Q: The target is a transcriptional regulator of the BlaI/MecI/CopY family from Eubacteriales, and the binder is a nanobody. Which surface does the binder cover? Residues are numbered sequentially along each chain shown.
Target sequence: MERQIYASEWKIMEYVWTYPGCTLMQIVKAMKEETGWAKSTVTTMVSRMEGKGLLLLSEGDGRAKRIDAAITREDASRAETKSLLDKIYQGSVGLLVSALVENDALPKEEIDELYRILKKAEEKEGDENDV
Starting binder sequence: QVKLQESGGGLVQPGGSLRLSCASSVPIIFFDMLGWYRQAPGKQRELVAGILDSGILDYADSVKGRFTISRDDAKNTVFLQMNSLTTEDTAVYYCNAQLFFGSGNRSYWGQGTQVTVSS

Modelled complex:
Amino acid sequence: MERQIYASEWKIMEYVWTYPGCTLMQIVKAMKEETGWAKSTVTTMVSRMEGKGLLLLSEGDGRAKRIDAAITREDASRAETKSLLDKIYQGSVGLLVSALVENDALPKEEIDELYRILKKAEEKEGDENDV
Amino acid sequence: QVKLQESGGGLVQPGGSLRLSCASSVPIIFFDMLGWYRQAPGKQRELVAGILDSGILDYADSVKGRFTISRDDAKNTVFLQMNSLTTEDTAVYYCNAQLFFGSGNRSYWGQGTQVTVSS
């Protein structure tokens, strides 16, 4: 029963957490700059994200709707961590690491987060064995 | 190294069709977004069509109803079917694949394939 957040949806969540009560057009502009997504695509994403309990849309008085996150960053972070671990465990580690290393563009922050995730999982297993 | 290789470009008459292919050196299920961009002379590069990890298909307004993006995961290939071409579709078309990280995006680009629509 884990709430699944797609990587594409995560980009919108990060914007909404940073700018609570933002409008759809503000999200459209930010996503256009980052990814080139069309307005219709962002509109569809926001609608589906509201339907799955990630976003809350409030009606404006004949103007732009206002958008807030329905879940906290902390709750969503657990889902993101699991998705990364699943990619690692499903045998993509070699391909992922190889592709990132070969391009010399592996973000240090992402490496540090990966390391932290793996160490946390290792400590959890070790603690259980100690008991 | 991630490598993307486009093929299928060329010269075509207005009203004609072309199918672009993009072969990936790694499984395409690996990516969070797959897409096609184009750049016409004197214009900025623009997204033409994309497939998001959620399954949502993204099309530029100028190509809706004429272009279809698709993927074949078994062949690690992304396609762009282009129908009813006009001279305004003349551009270099680039295959693109993206990974989304919490801190940003990682983009991989093909070298591009020329599409020329001319009578």

A: It covers a mostly helical surface. One part runs from the target's Tyr6 through Ala7, Ser8 and Lys11 to Glu14; another spans Thr35 to Arg48, with Trp37 exposed between them. In the starting model, the binder's Met33, Leu47, Leu52 and Phe100 gather around Trp37. Asp53 and Asp58 supply hydrogen bonds, and Ile56 reaches the target's Thr44, Met45 and Arg48. Structures and binding outcomes alike are computed here; none is measured.

Q: The first trial pairs p.Asp53Ser in CDR2 with p.Tyr108His in CDR3. Does the pair bring about stronger binding than that of the reference, which is still the starting design?

A: No, binding is predicted to weaken greatly, so the reference stays. Asp53 lies against the target's Tyr6 and hydrogen-bonds to Ser8 and to the backbone of Ala7 and Ser8. Tyr108 only grazes Ala99. With both replacements, the model no longer places the binder reliably. Losing the acid's charge and hydrogen bonds may be the main cost, but the pair cannot separate the two effects.

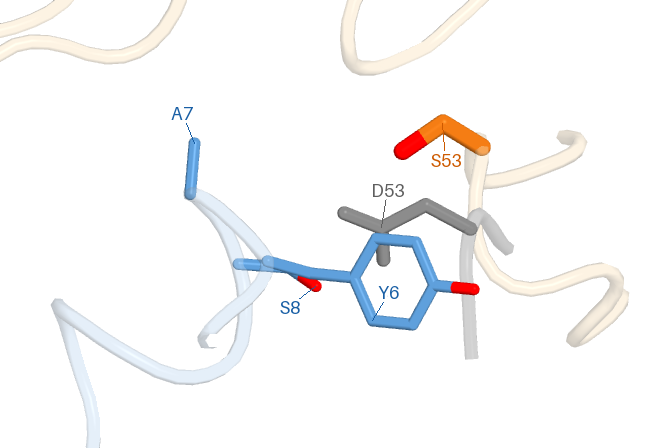
Close-up of p.Asp53Ser with the target's Tyr6, Ala7 and Ser8; the old side chain is gray, the new one orange and the target's residues blue. Dashes in these pictures mark polar contacts in a single prediction; some don't hold up in repeat predictions, and the text doesn't count them.

Q: The next trial makes two neighbouring CDR3 replacements, p.Phe101Trp and p.Gly102His. Do they hurt the binder's binding?

A: No, binding is predicted to be essentially unchanged, and the reference stays. Phe101 rests on the target's Leu100 and Gly102 sits lightly near Trp10, yet neither new side chain holds a lasting contact. The pose shifts, and the binder's Leu52 loses its contact with Ser8. The contacts alone don't show what offsets these losses.

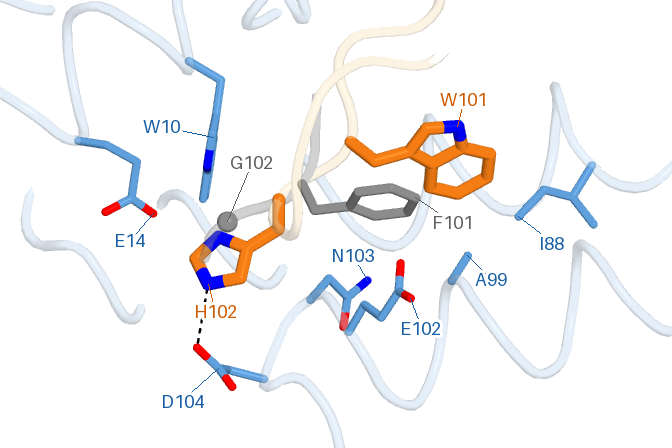
Close-up of p.Phe101Trp and p.Gly102His with the target's Trp10, Glu14, Ile88, Ala99, Glu102, Asn103 and Asp104.

Q: Also in CDR3, p.Leu99Ile swaps one hydrophobic side chain for another of the same size. Up, down, or flat: binding after this replacement?

A: Flat, by prediction, and the reference stays. Leu99 has only a marginal contact with the target's Leu96, and Ile99 has none that lasts. The backbone of the binder's Gly104 gains a hydrogen bond to Lys11. So conservative a swap at the margin probably has little to change.

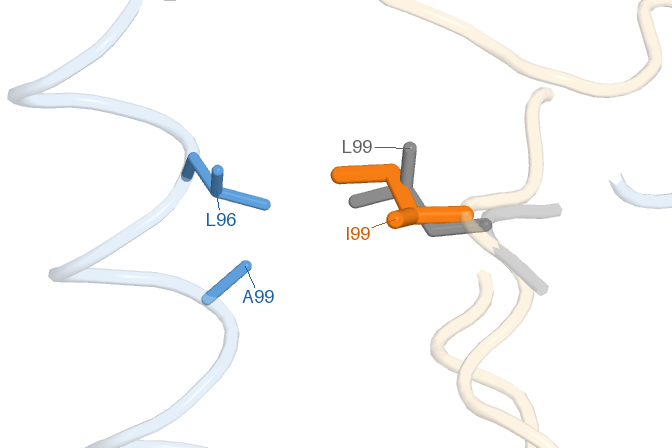
Close-up of p.Leu99Ile with the target's Leu96 and Ala99.

Q: Two CDR2 replacements come together: p.Ile56Val and p.Tyr59Gly. Do they bring about stronger binding than that of the reference?

A: No, much weaker binding is predicted, and the reference stays. Ile56 lies against the target's Thr44, Met45 and Arg48, while Tyr59 just reaches Ala38. The new pair leaves no dependable pose. Both side chains shrink, which may cost hydrophobic contact, but the trial can't say which matters more.

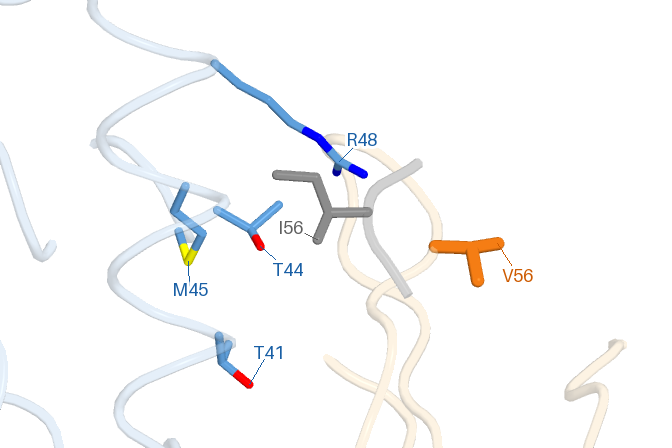
Close-up of p.Ile56Val with the target's Thr41, Thr44, Met45 and Arg48.

Q: Now p.Ser54Asn in CDR2 is joined by p.Ser103Arg in CDR3. Do they hurt binding?

A: No, they are predicted to help, and both are carried forward into a new reference. Asn54 keeps Ser54's contact with the target's Tyr6 and adds a hydrogen bond to Ser8. Ser103 has no lasting contact, whereas Arg103 forms a salt bridge with Glu14, though it also comes near the like-charged Arg73. Asp53 gains contact with Ala7. The new polar and charged contacts plausibly help, but the credit can't be divided.

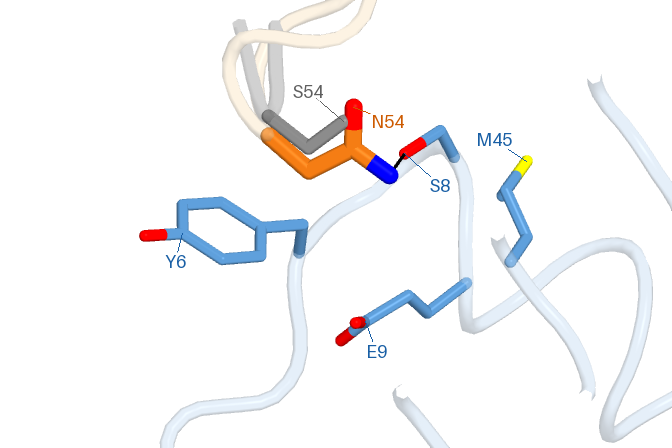
Close-up of p.Ser54Asn with the target's Tyr6, Ser8, Glu9 and Met45.

Q: On that new reference, p.Asp58Tyr puts a large aromatic side chain in CDR2. Up, down, or flat?

A: Down, and by a large margin in the prediction; the reference stays. Asp58 touches the target's Trp37 and Thr41, and hydrogen-bonds to Thr41 and to the backbone of Ala38. With Tyr58 the model finds no reliable pose. The lost negative charge, the added bulk, or both may be responsible.

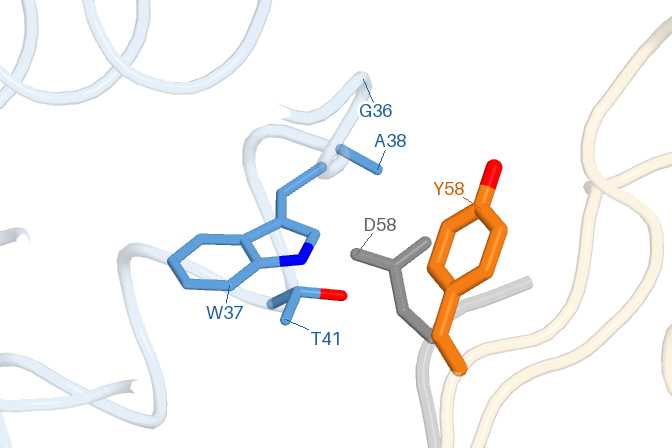
Close-up of p.Asp58Tyr with the target's Gly36, Trp37, Ala38 and Thr41.

Q: At the same position, p.Asp58Asn keeps the size but removes the charge. Does it bring about stronger binding than that of the reference?

A: No, binding is again predicted to be much weaker, and the reference stays. Yet Asn58 reproduces every listed contact of Asp58: Trp37, Thr41 and the backbone of Ala38. The contacts therefore don't explain the drop. The missing negative charge is a possible reason, and it would fit the tyrosine result too.

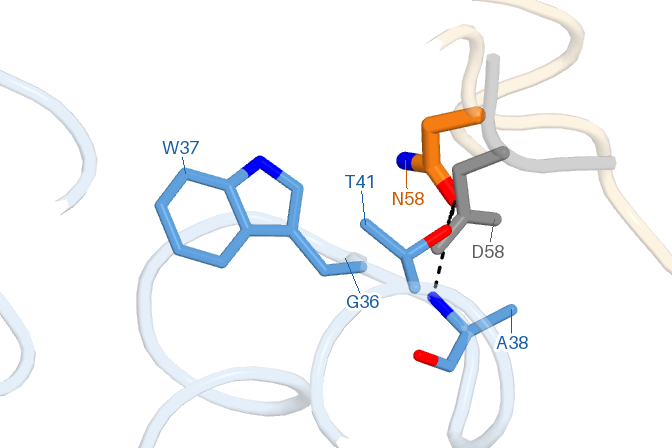
Close-up of p.Asp58Asn with the target's Gly36, Trp37, Ala38 and Thr41.

Q: In CDR1, p.Phe30Ser trades a large aromatic for a small polar side chain. Does it hurt binding?

A: No, it is predicted to help, and Ser30 joins the reference. Phe30 rests on the target's Leu95, while Ser30 has no lasting contact. The pose shifts: Asp53 loses Ala7, but Arg103 moves away from the like-charged Arg73. Relief of that repulsion may outweigh the lost hydrophobic contact.

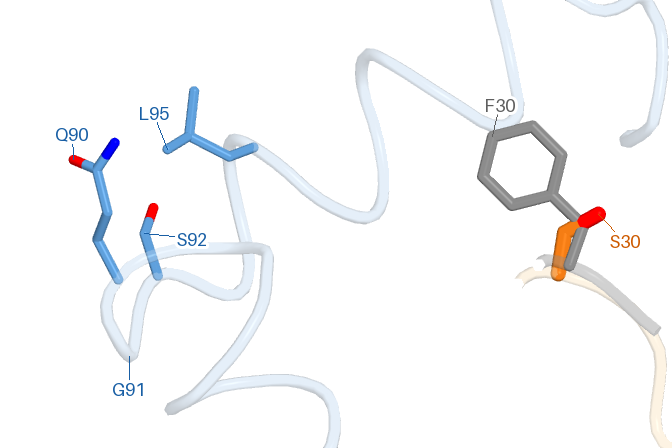
Close-up of p.Phe30Ser with the target's Gln90, Gly91, Ser92 and Leu95.

Q: With Ser30 in place, p.Asp58Asn is tried again. Up, down, or flat?

A: Down, by prediction, though less severely than before; the reference stays. Asn58 once more keeps all of Asp58's contacts with Trp37, Ala38 and Thr41. The contacts still leave the loss unexplained, and the missing charge remains the simplest inference.

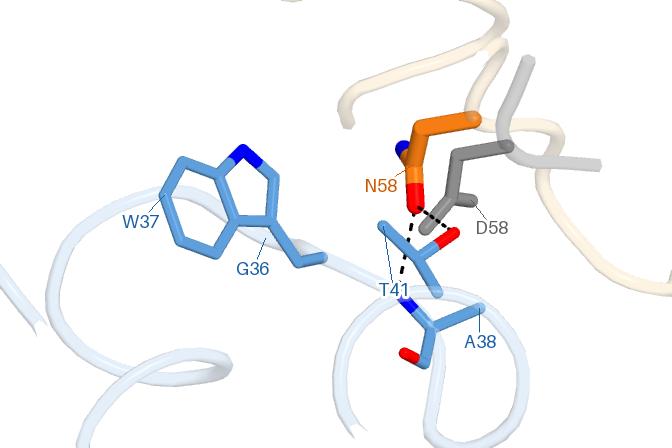
Close-up of p.Asp58Asn, tried on the newer reference, with the target's Gly36, Trp37, Ala38 and Thr41.

Q: The next pair is p.Leu52Ser in CDR2 and p.Gly102Ile in CDR3. Do they bring about stronger binding than that of the reference?

A: No, much weaker binding is predicted, and the reference stays. Leu52 sits against the target's Ser8, Trp37 and Met45; Gly102 lightly touches Trp10, Lys11 and Glu14. With both replaced, no trustworthy pose remains. Serine is too small and polar to replace leucine's hydrophobic contact, a likely cause, though Ile102 may contribute.

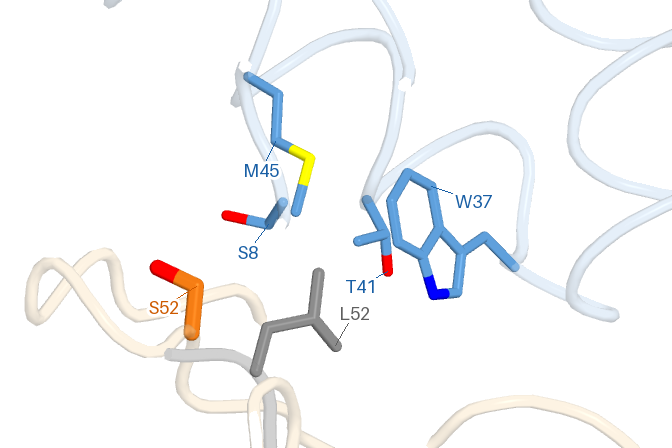
Close-up of p.Leu52Ser with the target's Ser8, Trp37, Thr41 and Met45.

Q: Back in CDR1, p.Met33Tyr brings in an aromatic ring. Does it hurt binding?

A: Yes, it is predicted to hurt badly, and the reference stays. Met33 lies firmly against the target's Trp37, but Tyr33 makes only slight contact there. Leu47 trades Gly36 for Ala38, Leu52 gains Thr41 and Asn54 gains a hydrogen bond to Glu9. Meanwhile Ile56 loses Thr41 and Asp58 loses Trp37. The bulkier, more polar side chain probably fits less well beside Trp37.

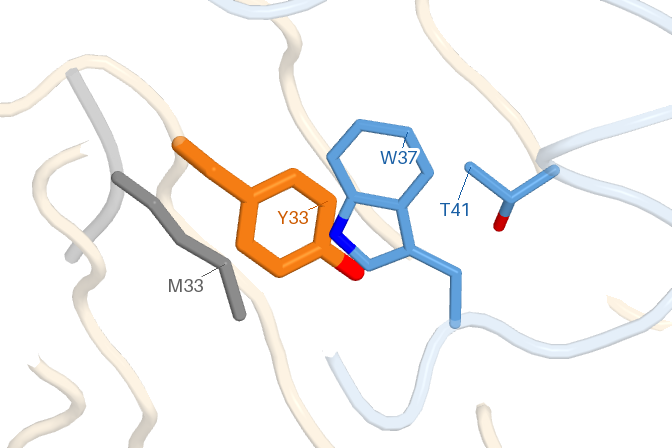
Close-up of p.Met33Tyr with the target's Trp37 and Thr41.

Q: In CDR2, p.Tyr59Asp replaces an aromatic with an acid. Up, down, or flat?

A: Down, by prediction, and the reference stays. Tyr59's slight contact with the target's Ala38 disappears. Nearby, Leu47 loses Gly36 and Lys64 loses its hydrogen bond to Ser40. A smaller, charged side chain may support this edge less well.

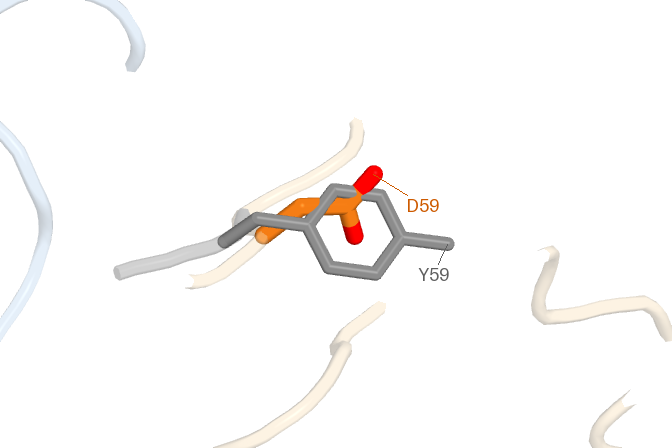
Close-up of p.Tyr59Asp, with no target residue close enough to be drawn.

Q: Then p.Asn54Gln lengthens a CDR2 side chain while keeping its amide. Does it bring about stronger binding than that of the reference?

A: No, binding is predicted to weaken greatly, and the reference stays. Asn54 touches the target's Tyr6; Gln54 keeps that, reaches Glu9 and hydrogen-bonds to Ser8. But Ile56 loses Thr41, Thr44 and Met45. The longer side chain's local gains may come at the expense of that hydrophobic contact.

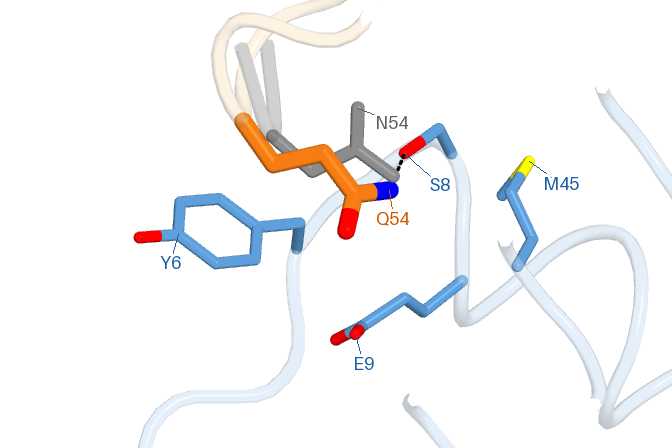
Close-up of p.Asn54Gln with the target's Tyr6, Ser8, Glu9 and Met45.

Q: In CDR3, p.Arg103Pro comes with p.Gly104Asn. Do they hurt binding?

A: Yes, they are predicted to hurt it, and the reference stays. Arg103 now forms a salt bridge with the target's Glu34, lies against Glu14 and Tyr15, and hydrogen-bonds to Lys11 through its backbone. Gly104 only brushes Lys11. Neither new residue keeps a lasting contact, and Ile56 loses Thr41. Uncharged proline can't replace the salt bridge, a plausible cause, but the two effects aren't separated.

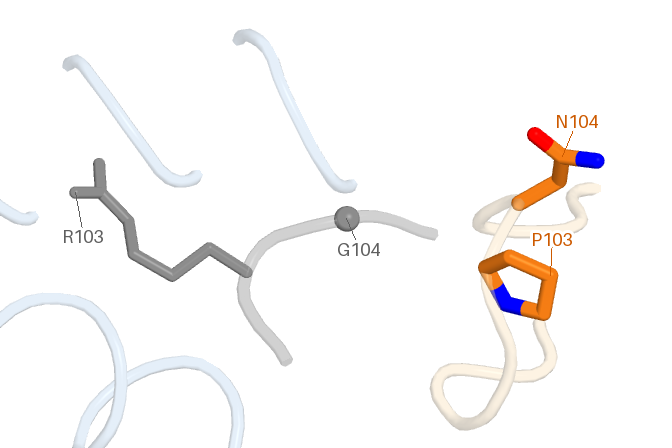
Close-up of p.Arg103Pro and p.Gly104Asn, the old binder laid onto the new pose, with no target residue close enough to be drawn.

Q: Finally, p.Ile56Val returns, this time with p.Asn105Thr in CDR3. Up, down, or flat?

A: Down, and strongly so in the prediction; the reference stays. Val56 keeps the target's Thr44, Met45 and Arg48 but loses Thr41. Thr105 gains a hydrogen bond to Lys11, where Asn105 only skims Glu34, and Asp58 loses Trp37. Valine's smaller size may matter, but its partner differs too.

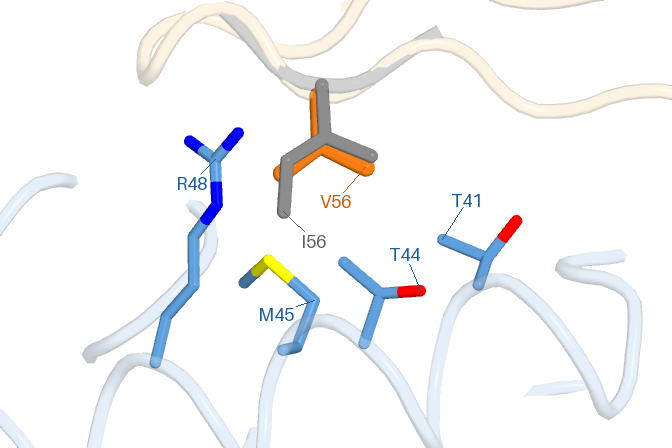
Close-up of p.Ile56Val, the old binder laid onto the new pose, with the target's Thr41, Thr44, Met45 and Arg48.

Q: Which design is the overall best?

A: It is the reference carrying p.Ser54Asn, p.Ser103Arg and p.Phe30Ser, predicted to bind far better than the start. Its interface is modelled with moderate confidence.
Final binder sequence: QVKLQESGGGLVQPGGSLRLSCASSVPIISFDMLGWYRQAPGKQRELVAGILDNGILDYADSVKGRFTISRDDAKNTVFLQMNSLTTEDTAVYYCNAQLFFGRGNRSYWGQGTQVTVSS

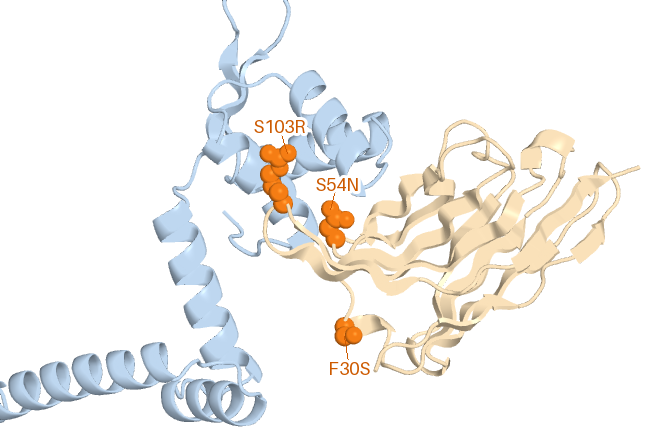
The whole final complex, with the target pale blue, the binder pale orange and the side chains that differ from the start shown as orange spheres.

Q: What, then, does this target want from a binder?

A: The predictions favor a hydrophobic group around the target's Trp37: Met33 rather than tyrosine, and probably Leu52 rather than serine. Ile56 should probably stay too, since both pairs containing valine fare much worse. Position 58 favors an acid: asparagine and tyrosine both weaken binding, even when asparagine keeps the contacts. Asp53 likely matters as well, though it is tested only alongside Tyr108.

At position 54, a short amide suits better than the longer glutamine. A positive charge at 103 can pair with the target's Glu14 or Glu34, but its benefit is never isolated. Position 30 favors small, polar serine over phenylalanine. Tyr59 is best kept, while conservative change at Leu99 seems tolerated. What to avoid is removing the acid at 58, shrinking the hydrophobic contacts, or judging a replacement only by the contacts it gains.